# A nanobody interface on a Methylophaga CBS domain-containing protein

The nanobody covered a surface of the target, a CBS domain-containing protein from Methylophaga, formed largely by loops, with contributions from a helix and nearby strands. This patch mixed nonpolar side chains with exposed backbone and a few polar and acidic groups. All structures and outcomes here were computed rather than measured, and real binding may differ.

Target sequence: MTERIITLSVTEWLQKHPAMLVSVSPDTDILDIVRAMLAHESRDAYVIENGRVRGHLSFNKLVNHLFSHDRPVHSHRQLFARVSAATAEELMDPHFAYCREDEQINQILHRQLQCDVSDLVVLATDNTPIGVIKLTEVVRESLQ

Starting nanobody: EVQLVESGGGLVQAGGSLRLSCVASGITFDNLIMAWYRQPPGNERDWVATIISTSTRYADSVKGRFTVSRDNAKNTLYLQMNSLEPEDTATYYCWDMNNGIWGQGTLVTVSS

Predicted structure:
Amino acid sequence: MTERIITLSVTEWLQKHPAMLVSVSPDTDILDIVRAMLAHESRDAYVIENGRVRGHLSFNKLVNHLFSHDRPVHSHRQLFARVSAATAEELMDPHFAYCREDEQINQILHRQLQCDVSDLVVLATDNTPIGVIKLTEVVRESLQ
Amino acid sequence: EVQLVESGGGLVQAGGSLRLSCVASGITFDNLIMAWYRQPPGNERDWVATIISTSTRYADSVKGRFTVSRDNAKNTLYLQMNSLEPEDTATYYCWDMNNGIWGQGTLVTVSS
């Protein structure tokens, strides 16, 4: 099992482990981003425009934006106003981690841990998203 | 609610052709990353083809024989399968990567 995981390419992995890419448009507000992440139990989302990935959104960063101690929320109205004031494009990291099809899963696991990314996007050379490598699935397969 | 419904499967002789359809409802099709997967009897699901915008990608085993396309006005994804071989026998599923939704599948049986 462990030897098999080490030798798998991203291409081989994607064929057997399809995973949802949580994506949003640049103008999606923060509440809808968080709702999408919660609905799909994902800690990562990607901003996609014209079929290409523009940036990455971290759940922890979004929660920090909503509930920062230096900006206390005293009512649901204040919280709603705060969530409506920020968009995916404003909050995203345009210098996001990714991987390519010809990489090996052990390299991906290392990168996911090094970059603190659970759902790592796989990009073609033209930056179109062609898949996602979920850390939880890599770990699950390694423990079988 | 997003739903995907495949159709067009059936029994075909080796060397023959089939065209599969996948109709999406409950969402605008235009910006979705859509794919075809297949599951041979008693085996795991395997990737067949992906389409995003106008960009297409194919598994090596079907390259040159299968063509994925879509009609955004009809919210329909197509898979044209030519030069079918017995190894292509499987249940074919469409996949919406953005919503994590599978269709119910359509069975293709290729006889020798």

Residues are numbered sequentially along each chain, without an antibody scheme. At the start, the binder's framework residues Tyr37, Trp47 and Trp102 lay along target Leu14, Gln15 and Pro18. CDR3 centred on the target stretch from Pro18 to Ser23, while CDR2 reached target Gly51, Glu101 and Thr128 through Ile130. Each round was built on and compared with the current lead, initially the starting nanobody.

## Contacts made by CDR2 and CDR3

In round 1, changing binder Arg57 to Tyr was predicted to diminish binding. This CDR2 arginine had formed a salt bridge with target Glu101 and rested against target Ile130. Tyrosine replaced a flexible, charged chain with a rigid ring that may have fitted poorly, although its position could not be modelled reliably.

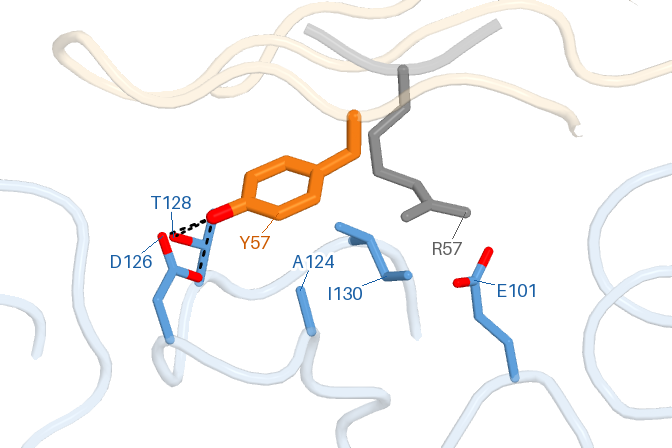
Binder Arg57 (old side chain, gray) to Tyr (new, orange), with target Glu101, Asp126, Thr128 and Ile130 in blue. Only one of the repeated predictions is pictured each time, with dashes for its possible hydrogen bonds; the text goes by what most predictions agree on, which may be fewer bonds.

Round 2 combined binder Ser55 to Asn, Met97 to Ile and Asn99 to Ser, and predicted binding was greatly diminished. Met97 in CDR3 had shared a backbone hydrogen bond with target Leu21 and packed against target Leu21 and Gly131, whereas the other two residues only grazed the target. Isoleucine's branching near the backbone might have disturbed that pairing, but the pose was uncertain and no single change could be blamed.

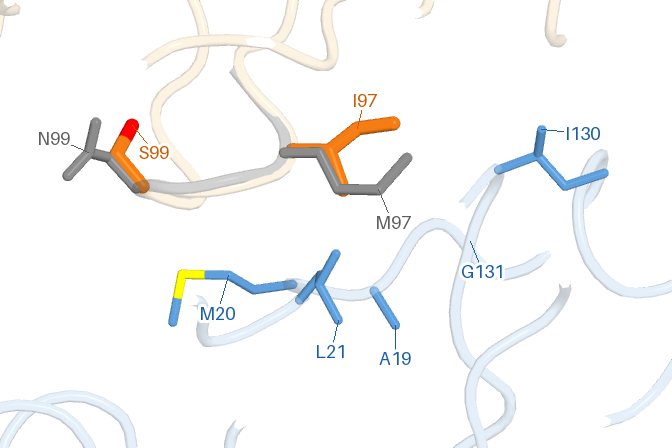
Binder Met97 to Ile and Asn99 to Ser, beside target Met20, Leu21, Ile130 and Gly131.

Binder Gly100 to Ala, in round 3, was expected to diminish binding. This CDR3 glycine had only brushed target Met20, and the variant had no dependable pose, so contacts did not explain the result. The loop may have needed the space or backbone freedom that glycine allows.

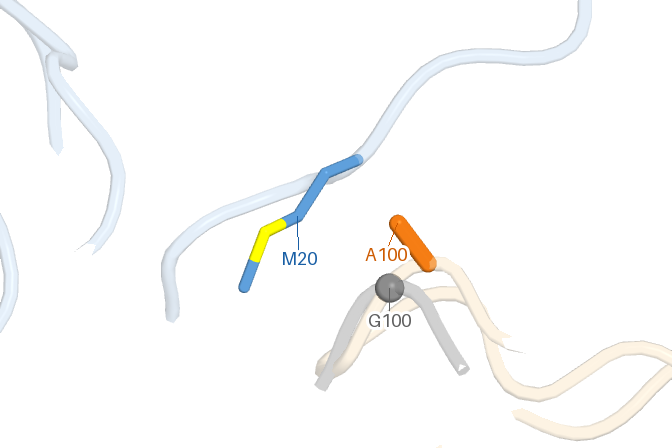
Binder Gly100 to Ala, next to target Met20.

Round 4 changed binder Arg57 to Trp, which diminished predicted binding. The indole could not reproduce the salt bridge to target Glu101, and whether it still met target Ile130 was unresolved. As with tyrosine, a bulky aromatic group seemed ill suited to this partly acidic site.

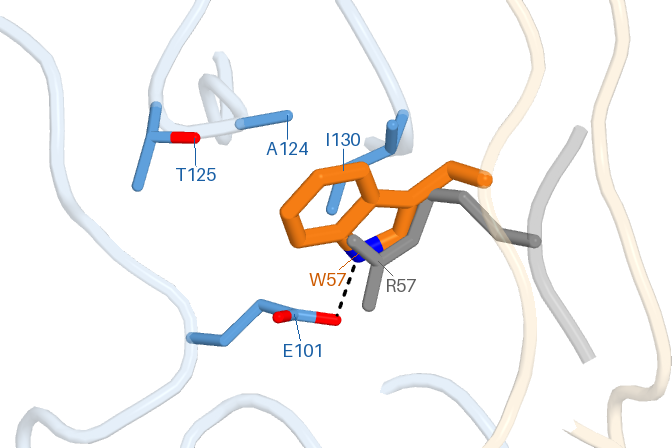
Binder Arg57 to Trp, with target Glu101, Ala124, Thr125 and Ile130.

With binder Met97 to Asn in round 5, modelled binding was diminished. Asparagine could in principle keep the backbone bond to target Leu21, but it is shorter and more polar than methionine. Poorer packing against target Leu21 and Gly131 was a plausible cause, though no reliable pose confirmed it.

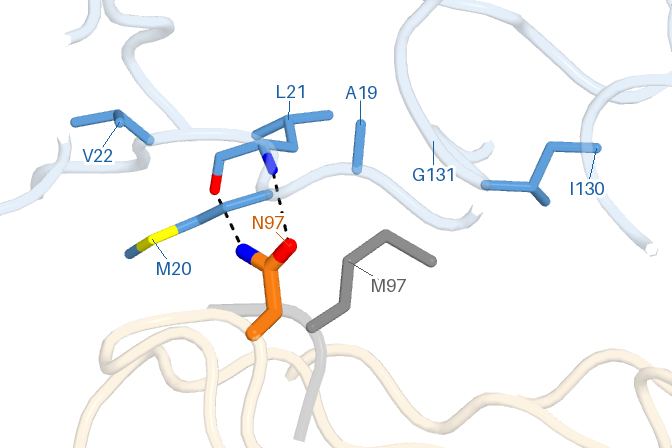
Binder Met97 to Asn, among target Ala19 through Val22, Ile130 and Gly131.

Round 6 introduced binder Ile33 to Leu, Arg57 to Asp and Met97 to Glu, a set predicted to diminish binding sharply. Ile33 in CDR1 had lightly touched target Leu21, Ile48 and Pro129. The variant could not be placed with confidence, but the earlier pose would have put one new carboxylate near target Glu101 and another against nonpolar target Leu21. Charge repulsion and the cost of burying a charge may both have contributed.

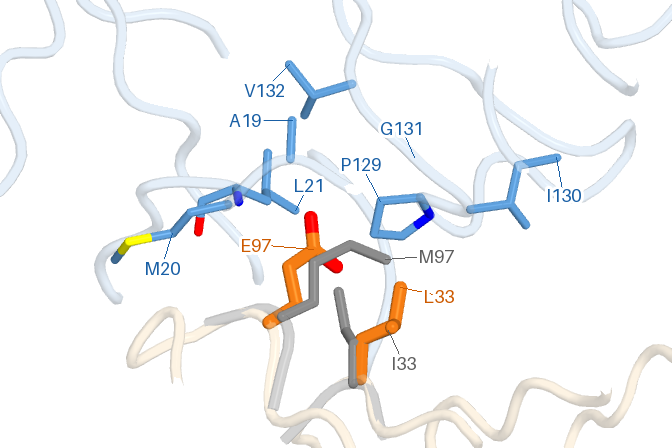
Binder Met97 to Glu and Ile33 to Leu, laid onto the earlier pose near target Leu21, Pro129, Ile130 and Gly131.

Changing binder Arg57 to Asn in round 7 left predicted binding essentially unchanged. Asparagine gave up the salt bridge to target Glu101, but hydrogen-bonded to target Thr128 and stayed against target Ile130. The positive charge thus appeared dispensable when another polar contact replaced it, suggesting that the aromatic variants had suffered from more than lost charge. The change was not carried forward.

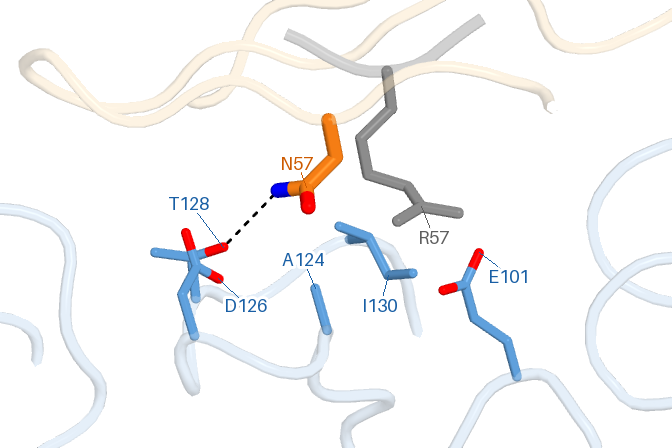
Binder Arg57 to Asn, with target Glu101, Asp126, Thr128 and Ile130.

## Around the target's Pro18 and Asp126 loops

In round 8, binder Trp95 to Val was predicted to diminish binding severely. The broad ring of this CDR3 tryptophan had covered target Pro18 and Ala19. Aromatic faces pack well against proline, and valine was probably too small to fill the same space, although its own contacts remained uncertain.

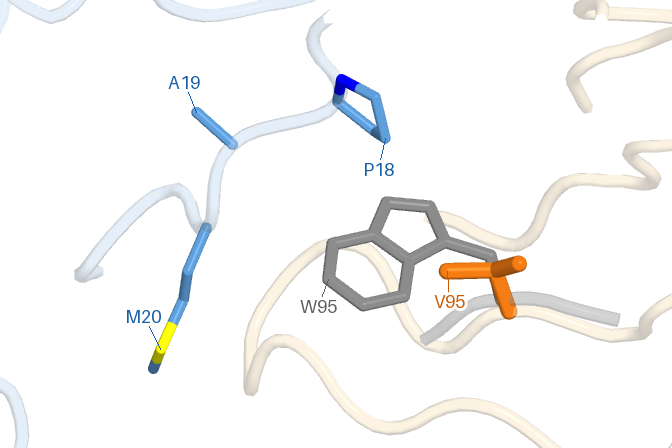
Binder Trp95 to Val, overlaid on the earlier pose with target Pro18, Ala19 and Met20.

Binder Gly100 to Thr followed in round 9 and greatly diminished computed binding. Glycine's marginal contact with target Met20 offered little to lose, and no trustworthy pose emerged. The larger penalty than with alanine suggested that a branched side chain crowded or strained the loop.

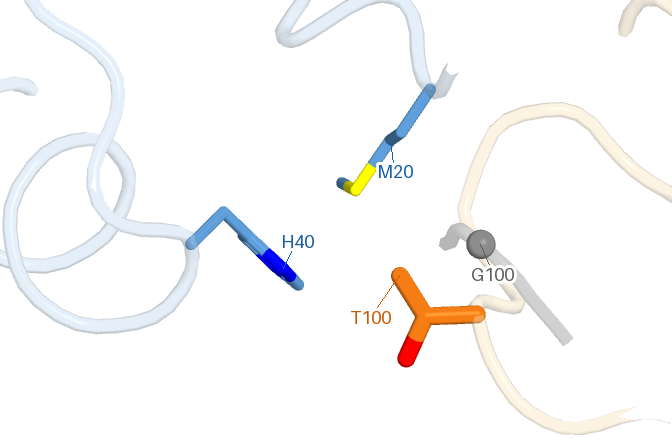
Binder Gly100 to Thr, set on the earlier pose beside target Met20 and His40.

Round 10 changed binder Ser55 to Glu and was predicted to diminish binding. This CDR2 serine had sat just within reach of target Asp126. Glutamate may have been repelled by that acidic neighbour, but its placement was unresolved.

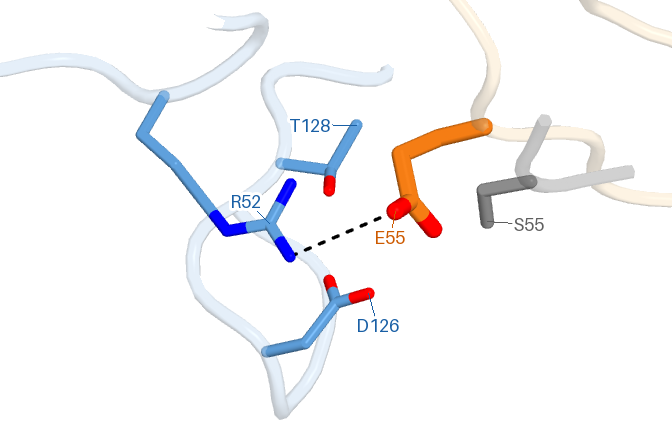
Binder Ser55 to Glu, near target Arg52, Asp126 and Thr128.

For binder Gly100 to Ser, in round 11, the prediction was diminished binding. Serine could not be located reliably where glycine had skimmed target Met20. The resemblance to the alanine result suggested that even a small side chain was costly here, whether polar or not.

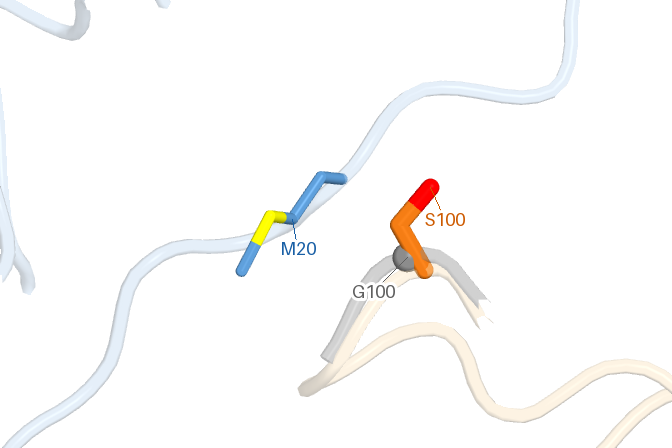
Binder Gly100 to Ser, next to target Met20.

Together, binder Ile52 to Leu, Arg57 to Lys and Gly100 to Ala were predicted in round 12 to diminish binding greatly. Ile52 in CDR2 had nestled against target Gly51, Thr128 and Pro129, and leucine altered its shape, while lysine kept the charge facing target Glu101 with a different geometry. The loss exceeded that from Gly100 to Ala alone, implying an added cost from one or both conservative changes, but there was no firm pose to show how.

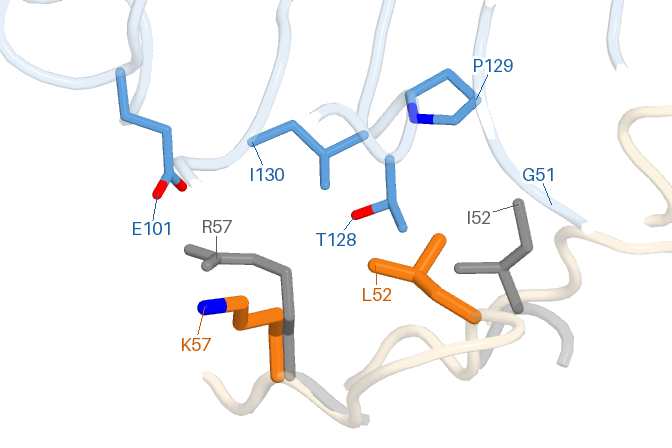
Binder Ile52 to Leu and Arg57 to Lys, laid onto the earlier pose with target Gly51, Glu101 and Thr128 through Ile130.

Round 13, binder Gly100 to Leu, strongly diminished predicted binding. A nonpolar side chain might have extended glycine's faint contact with target Met20, yet the variant adopted no convincing pose. Its bulk apparently outweighed any packing it could offer.

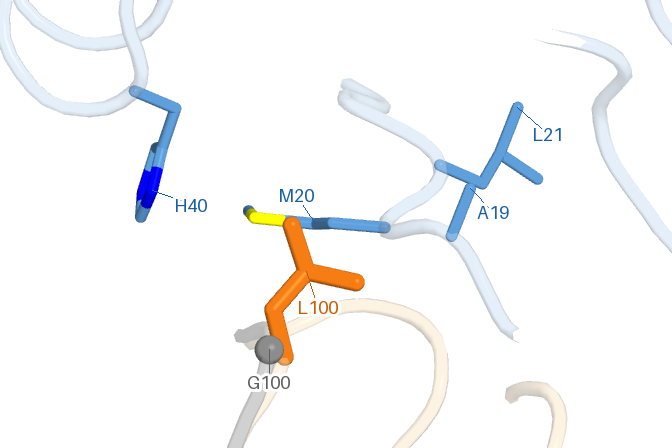
Binder Gly100 to Leu, overlaid on the earlier pose with target Ala19, Met20, Leu21 and His40.

Binder Gly100 to Ile, in round 14, was expected to diminish binding steeply. Its arrangement near target Met20 was again undetermined. Across this position, alanine and serine were harmful and the larger, branched residues much more so, consistent with limited room or a loop shape that depended on glycine.

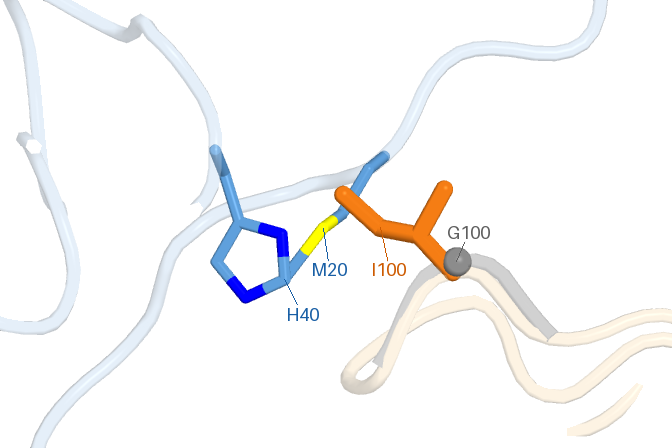
Binder Gly100 to Ile, set on the earlier pose beside target Met20 and His40.

In round 15, binder Ser55 to Ile was predicted to boost binding. Where serine had scarcely reached target Asp126, isoleucine packed against target Gly51, Arg52 and Thr128. Elsewhere, binder Asn98 gained a hydrogen bond to the backbone of target Leu21. The larger, uncharged side chain probably used nonpolar surface that serine had left uncovered, without the repulsion suspected for glutamate. This variant became the current lead.

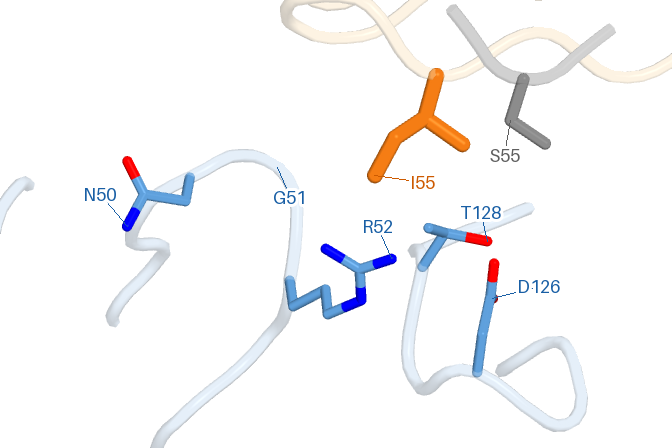
Binder Ser55 to Ile, with target Gly51, Arg52, Asp126 and Thr128.

Round 16 kept Ile55 and added binder Ile33 to Gly, Ile52 to Trp and Asn98 to Ser, which together greatly boosted predicted binding. Binder Ile52 had lain against target Ile48, Gly51 and Pro129; tryptophan instead packed against target Ile130 and hydrogen-bonded to its backbone. Binder Gly33 gave up isoleucine's contacts with target Leu21 and Pro129. Binder Ser98 lost the hydrogen bonds to target Leu21 and Ser23 and only grazed the surface.

The pose also shifted. Binder Leu32 came against target Leu21, and binder Tyr37 met target Gln15 and hydrogen-bonded to its backbone. Binder Ile55 left target Gly51 and Arg52, and binder Arg57 left target Ile130. Removing the side chain at binder position 33 may have made room for the indole, but none of these changes was tested alone. All three were carried forward.

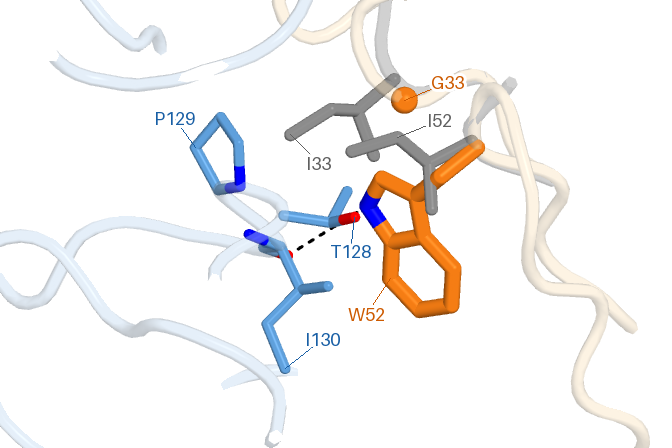
Binder Ile52 to Trp and Ile33 to Gly, with the old binder laid onto the new pose beside target Thr128, Pro129 and Ile130.

## The interface as a whole

The best design came from round 16 and carried Ile33 to Gly, Ile52 to Trp, Ser55 to Ile and Asn98 to Ser. Its interface was modelled with confidence, and it was predicted to bind far better than the starting nanobody.

Final nanobody: EVQLVESGGGLVQAGGSLRLSCVASGITFDNLGMAWYRQPPGNERDWVATIWSTITRYADSVKGRFTVSRDNAKNTLYLQMNSLEPEDTATYYCWDMSNGIWGQGTLVTVSS

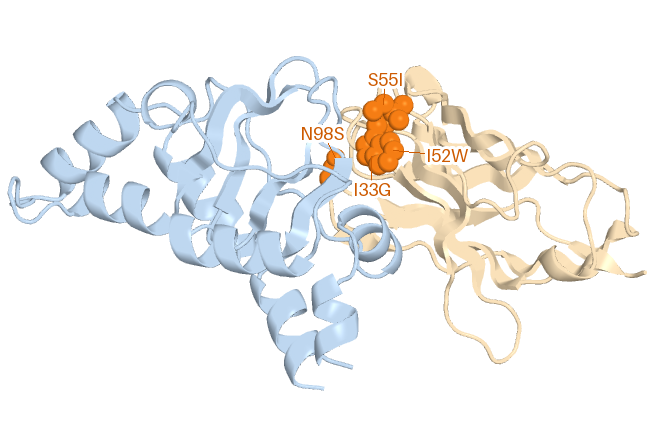
The final complex, with the target in pale blue, the binder in pale orange and side chains that differ from the start as orange spheres.

The predictions favored aromatic cover over target Pro18 and Ala19 from binder Trp95, and a long nonpolar Met97 beside target Leu21, with their backbones paired. Binder Tyr37, Trp47 and Trp102 extended that cover around target Gln15 and Pro18, while binder Leu32 met target Leu21 and Ile48, although these positions were never varied.

In CDR2, they favored a nonpolar Ile55 against target Thr128 and, in combination with binder Gly33 and Ser98, a Trp52 that both packed against and hydrogen-bonded to target Ile130. The unchanged binder Thr54 supplied hydrogen bonds to target Asp126 and Thr128. Binder position 57 was best served by a polar contact, either arginine with target Glu101 or, in the starting design, asparagine with target Thr128.

On the binder, the predictions argued against aromatic rings at 57, an acidic residue at 55, a small side chain at 95 and a short polar one at 97. They also favored keeping Gly100, where every replacement tried diminished predicted binding even though the glycine itself made almost no contact.